# Side-chain swaps in a minibinder against a bacterial thioesterase

The target was a thioesterase from a Deltaproteobacteria bacterium.

Target sequence: MGIVHHANYLRFCENARIVWLETHDKSYPEWLAMGLHFAVTHAELDFRLPARFDDDLEITTWLEWVRGASLAMAYRIECQGVLLLTGRTEHASINGEGRVRRLPKEDRVRLRKLARPDSGRSLPDGR

Starting binder sequence: NNGELKIILIAAKMEKSLEEFKKEMRERFKEILKERGLNFDDYDMRLIPPDEDGNYAPAAIKKKN

Predicted complex (target, then binder):
């Protein structure tokens, strides 16, 4: 009987973000071909309940906001309808030399249309 | 849902060959999706890269329209 180490949840969230980009925006390779990638600058995870190995998890991911050279992603992880974790990560857009670069205007406009502030989509804490 | 992504992931340890693990996880996703009334053919299977212990996390991701 093994409990999933809390470090794995960040890995799950990061992979969900990768898929989110592929689904709704540009993939990481496509961003990289434009000379940009996203570096994590902040991460918050709220661990409500542990998962066990062999649990089937549902991860919900959305863009919380986008700014000139940064964006934030939000995450929820559930098992059989029970909330296990909420999280958010913030990212800066950087070039191959590690310098912060503004996102192109077209991409900011597109991403802003997809952004969903957390207030209406997250469960309140366990009450 | 506009701007949301939902994926189904199994928090799994790989105790078999990669090929046997993939086959087992595929069958398990068929079962999970069927129980939820979802069509397996609407989903792509993906393995999240392994952790330091070699554990994979297989995921089912709904295909783009």
């Amino acid at each position: 009987m093994g409990i999933v180490h809390h470090a794995n949840y960040l890995r799950f969230c990061e992979n969900a973000r990768i898929v989110w980009l592929e689904t709704h925006d540009k993939s990481y390779p496509e961003w990289l071909a434009m000379g940009l990638h996203f570096a994590v600058t902040h991460a918050e995870l709220d661990f409500r309940l542990p998962a066990r190995f062999d649990d089937d998890l549902e991860i919900t991911t959305w863009l919380e906001w986008v700014r000139g050279a940064s964006l934030a992603m939000a995450y929820r992880i559930e098992c059989q309808g029970v909330l296990l974790l909420t999280g958010r990560t913030e990212h800066a857009s950087i070039n191959g030399e590690g310098r912060v670069r503004r996102l192109p205007k077209e991409d900011r406009v597109r991403l802003r249309k997809l952004a969903r502030p957390d207030s209406g989509r997250s469960l309140p804490d366990g009450r | 849902n506009n701007g949301e992504l939902k994926i189904i992931l199994i928090a799994a340890k790989m105790e078999k060959s990669l090929e046997e693990f993939k086959k087992e996880m595929r069958e398990r996703f068929k079962e999970i999706l069927k129980e939820r009334g979802l069509n397996f053919d609407d989903y792509d299977m993906r393995l999240i890269p392994p952790d330091e212990d070699g554990n994979y996390a297989p995921a089912a991701i709904k295909k783009k329209n």

All structures and binding effects described here were computed, and would need confirming by experiment.

## Candidate 1: I48T

Ile48, on the binder's second strand, rested against the target's helical Asn15. Relative to the starting design, I48T made a poorer predicted binder. Threonine only grazed target Arg11 and Asn15, although binder Ala11 gained contact with target Phe12. The smaller, more polar side chain probably covered the helix less well.

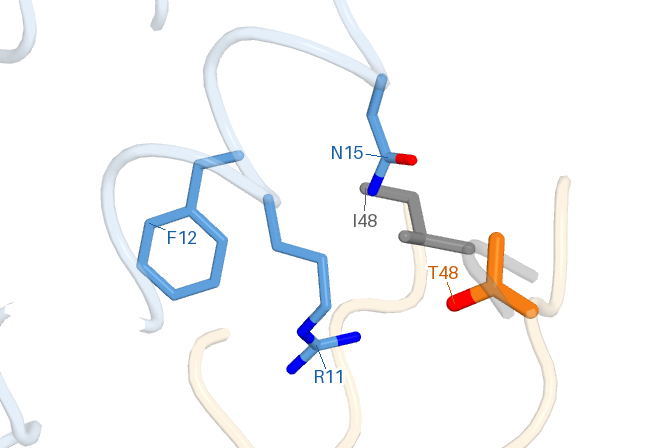
I48T, with the old side chain in gray, the new one in orange, and target Arg11, Phe12 and Asn15 in blue. In every panel, a dashed line is a polar contact in that particular model; the text counts only contacts that most of the models share.

## Candidate 2: A60V

Ala60, on the binder's third strand, had no lasting contact with the target. The prediction for A60V was a probable improvement, and this design became the incumbent, the best so far. Valine made no lasting contact either, so the interface offered no explanation. Its β-branched side chain favors strands and may have steadied the binder's fold.

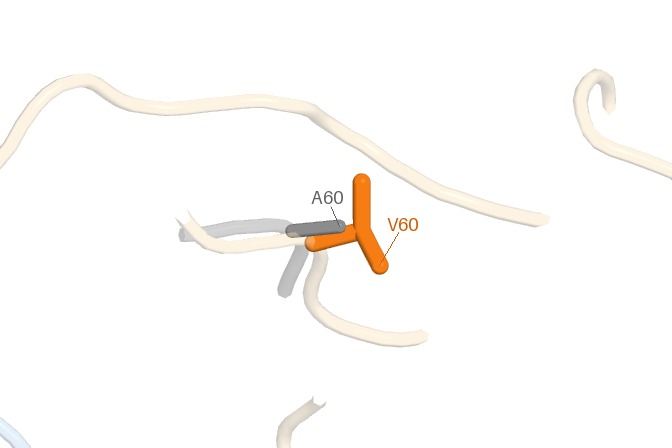
A60V, with no target residue near enough to be drawn.

## Candidate 3: A11I

Ala11, on the binder's first strand, touched target Phe53 and made backbone hydrogen bonds with target Asp54 and Asp55. With A11I, predicted binding strength held about level, and alanine stayed. Isoleucine added contacts with target Val4 and Phe12 but lost the Asp55 bond, while binder Lys13 left Phe53. Gains and losses may have cancelled.

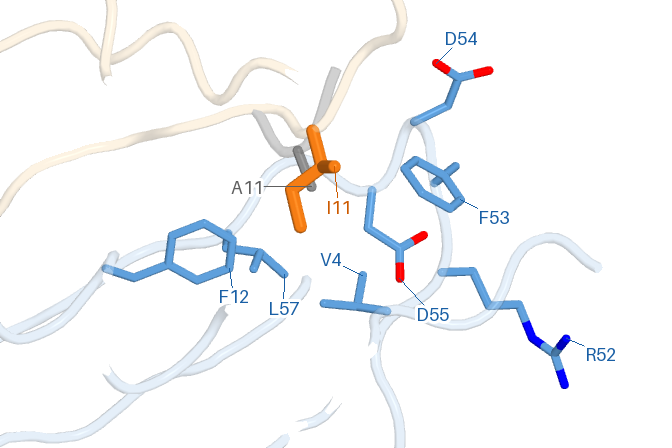
A11I among target Val4, Phe12, Arg52, Phe53, Asp54, Asp55 and Leu57.

## Candidate 4: N1Q

Asn1, at the binder's amino terminus, only brushed target His24. By the model's reckoning, the N1Q variant bound about as well as the incumbent, and it was not kept. The longer glutamine formed a hydrogen bond to target Arg116. Such a bond may be worth little at a chain end, where it competes with water and restricts motion.

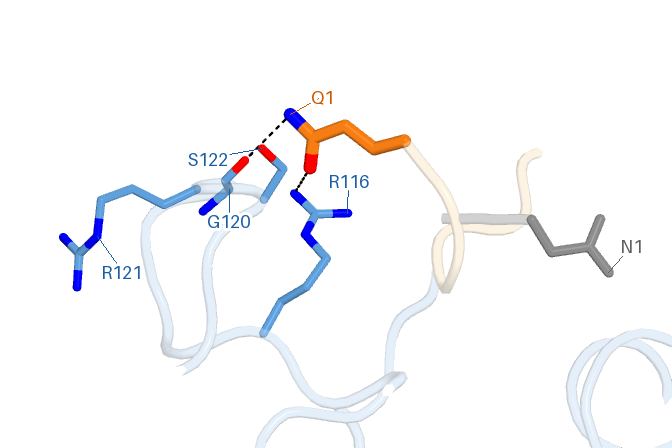
N1Q, with the old binder laid onto the new pose, near target Arg116, Gly120, Arg121 and Ser122.

## Candidate 5: K13W

Lys13, on the binder's first strand, lay against Phe53 in a target loop. In the K13W variant, predicted recognition of the target was poorer than in the incumbent. Tryptophan also met Phe53 but found no new partner. Its rigid bulk may have fitted less comfortably than lysine's flexible chain.

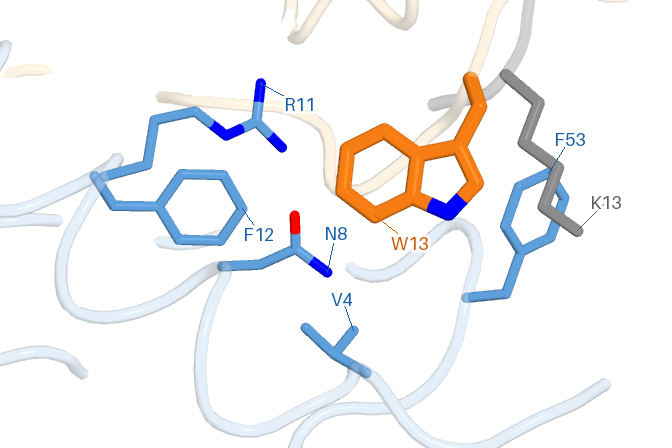
K13W with target Val4, Asn8, Arg11, Phe12 and Phe53.

## Candidate 6: K13F

K13F put a smaller aromatic ring in place of the same binder lysine, beside target Phe53. The swap was predicted to reduce affinity, so lysine remained. Phenylalanine preserved the Phe53 contact, leaving the decline unexplained by contacts alone. Both aromatic swaps removed charge and flexibility, and either property could have mattered.

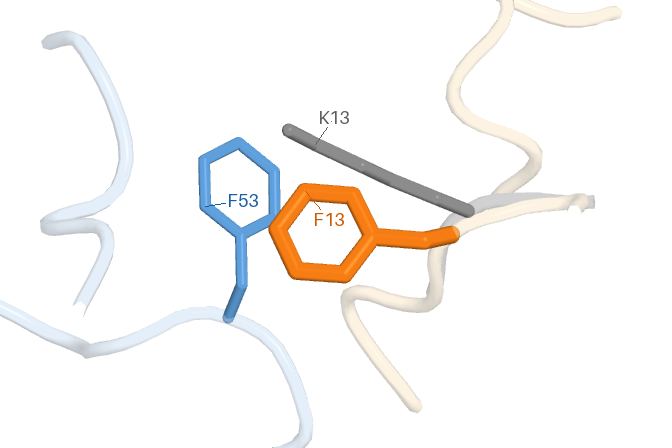
K13F beside target Phe53.

## Candidate 7: K6R

Lys6, on the binder's first strand, leaned on Thr60 in a target strand. Relative to the incumbent, K6R gave a roughly equivalent predicted binder and was set aside. Arginine leaned on the same threonine, suggesting that either long, positively charged side chain could serve.

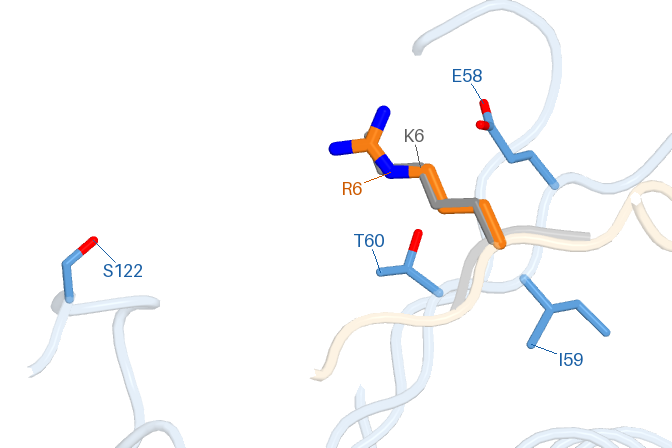
K6R with target Glu58, Ile59, Thr60 and Ser122.

## Candidate 8: R36K

Arg36, on the binder's helix, formed a salt bridge with target Asp56. R36K was computed to be a probable wash, and arginine stayed. Lysine retained the charge but made no persistent target contact. The bridge therefore seemed to contribute little, as often happens when water can solvate both partners.

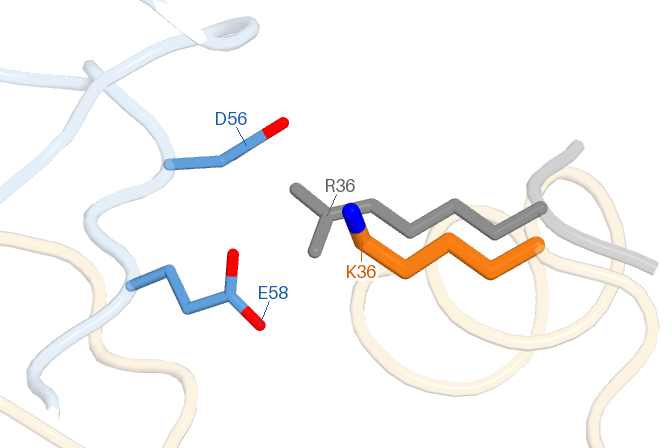
R36K near target Asp56 and Glu58.

## Candidate 9: L9R

Leu9, on the binder's first strand, nestled against target Phe12 and Ile59, its backbone hydrogen-bonded to that of target Leu57. For the L9R variant, predicted binding strength shrank sharply. Arginine kept those contacts, though binder Lys13 lost touch with target Phe53. The likely cost was chemical: a charged group among hydrophobic side chains gives up water and gets little in return.

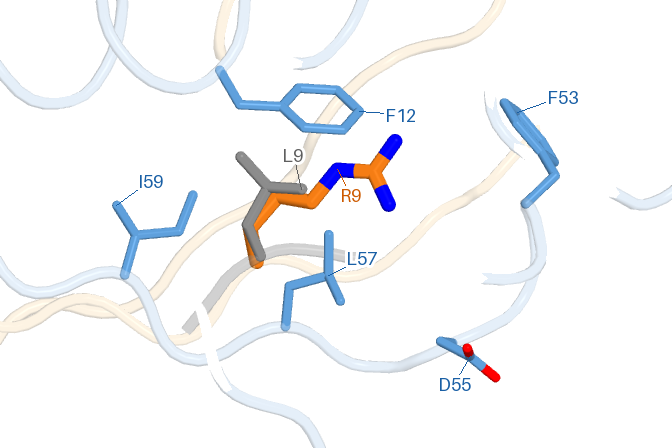
L9R among target Phe12, Phe53, Asp55, Leu57 and Ile59.

## Candidate 10: I48F

Binder Ile48 still rested against target Asn15. By the model's reckoning, the I48F variant was a stronger binder than the incumbent, and the swap was carried forward with A60V. Phenylalanine kept Asn15 and reached Ile18 and Val19 on the same target helix. Elsewhere, binder Ala11 gained target Phe12 and lost its backbone bond to target Asp55. The ring probably helped by covering more nonpolar surface, consistent with the decline seen for the smaller threonine.

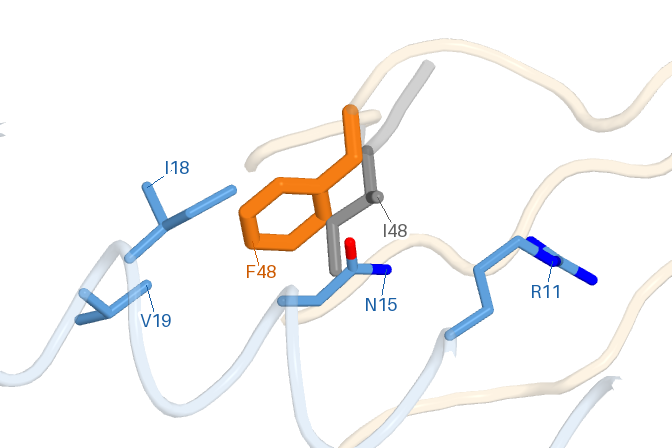
I48F with target Arg11, Asn15, Ile18 and Val19.

## Candidate 11: P58N

Pro58, on the binder's third strand, had no regular partner on the target. In the P58N variant, predicted recognition improved, and the swap joined A60V and I48F in the incumbent. Asparagine lay against target Phe12 and hydrogen-bonded to target Asn15. That bond may have helped, as may restoring the backbone NH that proline lacks.

The wider interface shifted too, making the cause harder to place. Binder Ile8 met target Asp56, binder Arg36 formed a salt bridge with target Glu58, and the backbone of binder Pro49 bonded to target Arg11. Binder Lys6, Ala57 and Ile61 parted from target Thr60, Phe12 and Val19, respectively.

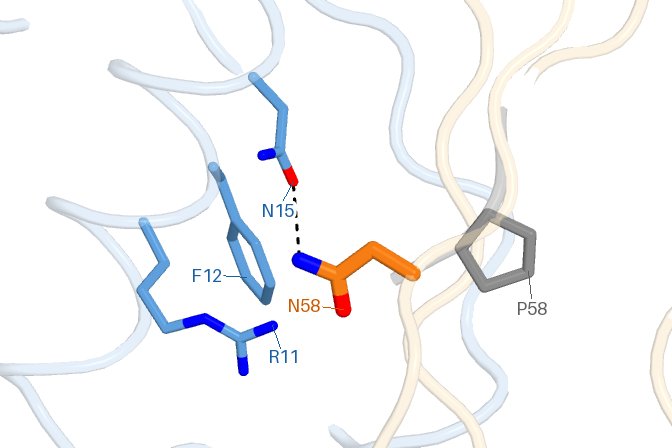
P58N with target Arg11, Phe12 and Asn15.

## Candidate 12: I7Y

Ile7, on the binder's first strand, touched target Ala16 and Ile59 and paired with the latter's backbone. I7Y was predicted to lower affinity and was dropped. Tyrosine kept those contacts, reached target Val19 and Thr61, and hydrogen-bonded to the backbones of target Ala16 and Trp20. Binder Lys6 regained target Thr60, while binder Glu4 lost its backbone bond to target His24. Despite the added contacts, the ring may have crowded this site or buried its hydroxyl at a net cost.

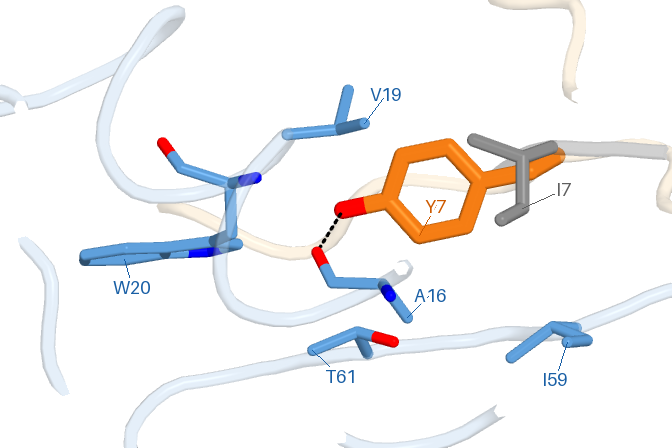
I7Y among target Ala16, Val19, Trp20, Ile59 and Thr61.

## Candidate 13: D51N

Asp51, in a binder loop, sat against target Arg11. Relative to the incumbent, D51N made a comparable predicted binder and was not adopted. The neutral asparagine held the same contact, suggesting that the negative charge mattered little, even next to an arginine.

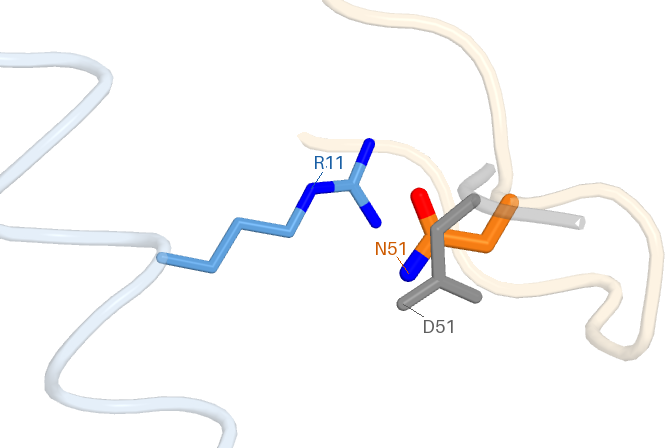
D51N beside target Arg11.

## Candidate 14: A11M

Binder Ala11 now touched target Phe12 and Phe53 and shared a backbone bond with target Asp54. The prediction for A11M was a probable wash, so alanine stayed. Methionine touched both rings but lost that bond. Binder Ile10 moved from Asp54 to target Asp56, binder Ile8 left Asp56, binder Arg28 lost its bond to the Asp54 backbone, and binder Leu9 gained packing against target Leu57. As with isoleucine, extra bulk seemed to trade backbone bonding for other contacts.

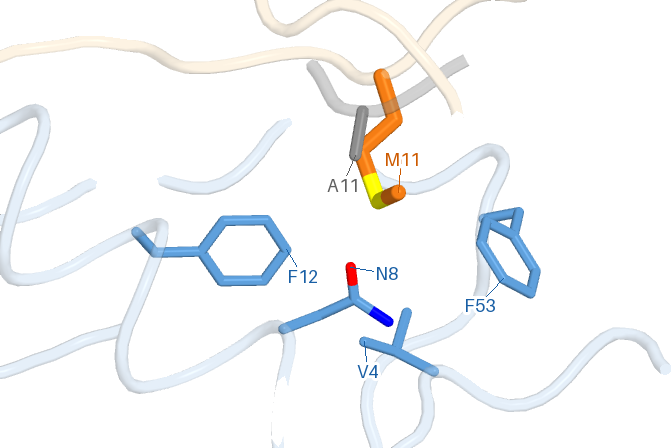
A11M with target Val4, Asn8, Phe12 and Phe53.

## Candidate 15: F48P

Binder Phe48 spanned target Asn15, Ile18 and Val19. For the F48P variant, modelled binding strength fell, and phenylalanine was retained. Proline reached only Asn15, although binder Arg46 picked up Val19. Reduced coverage of the helix was again a likely cause, and proline may also have distorted the binder's second strand.

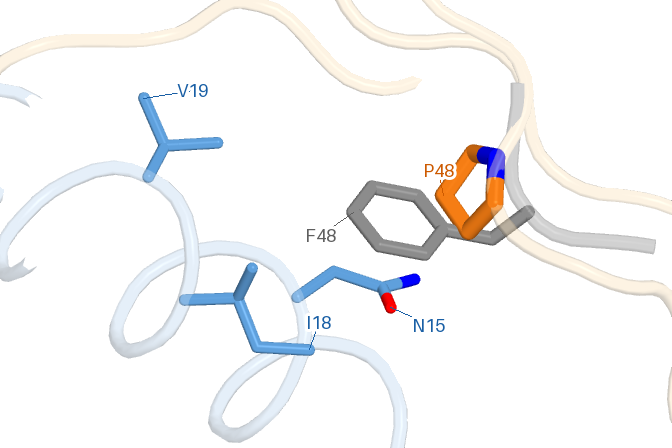
F48P with target Asn15, Ile18 and Val19.

## Candidate 16: N65E

Asn65, at the binder's carboxyl terminus, made only glancing contact with target Thr23. By the model's reckoning, the N65E variant was about as good a binder as the incumbent, which kept its place. Glutamate likewise just skimmed Thr23, so its charge probably stayed in solvent.

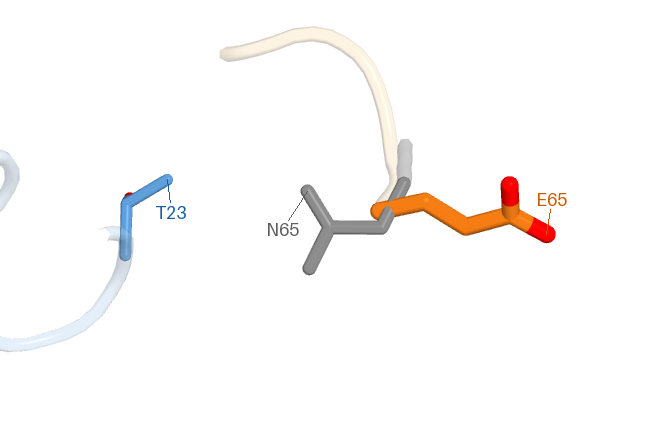
N65E near target Thr23.

## The design with A60V+I48F+P58N

The best design overall was candidate 11, carrying A60V+I48F+P58N. It was predicted to bind far better than the starting design, and its interface was modelled with confidence.

Final binder sequence: NNGELKIILIAAKMEKSLEEFKKEMRERFKEILKERGLNFDDYDMRLFPPDEDGNYANAVIKKKN

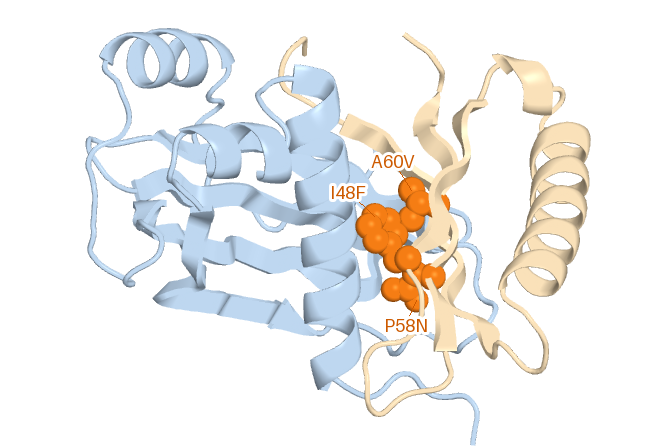
The whole final complex, with the target in pale blue, the binder in pale orange, and the side chains changed by A60V+I48F+P58N as orange spheres.

## What this target wanted from a binder

The predictions favored a binder strand paired with the target's backbone: binder Leu5, Ile7, Leu9 and Ala11 bonded to target Thr61, Ile59, Leu57 and Asp54, respectively. Their aliphatic side chains also met the target helix at Phe12, Ala16, Val19 and Trp20. Isoleucine suited binder position 7, leucine suited 9, and alanine sufficed at 11.

Against that helix, the predictions preferred a large nonpolar ring at binder position 48 and a small, hydrogen-bonding amide at 58. Valine was favored over alanine at binder position 60, perhaps for the fold's sake. Binder Glu4, Arg28, Arg36 and Arg46 supplied salt bridges, but only Arg36 was varied, with little effect.

The predictions argued most strongly against arginine at binder position 9, and also against tyrosine at 7, aromatic replacements for Lys13, and threonine or proline at 48. Swaps at the binder's ends and conservative changes at 6 and 51 brought no clear predicted gain.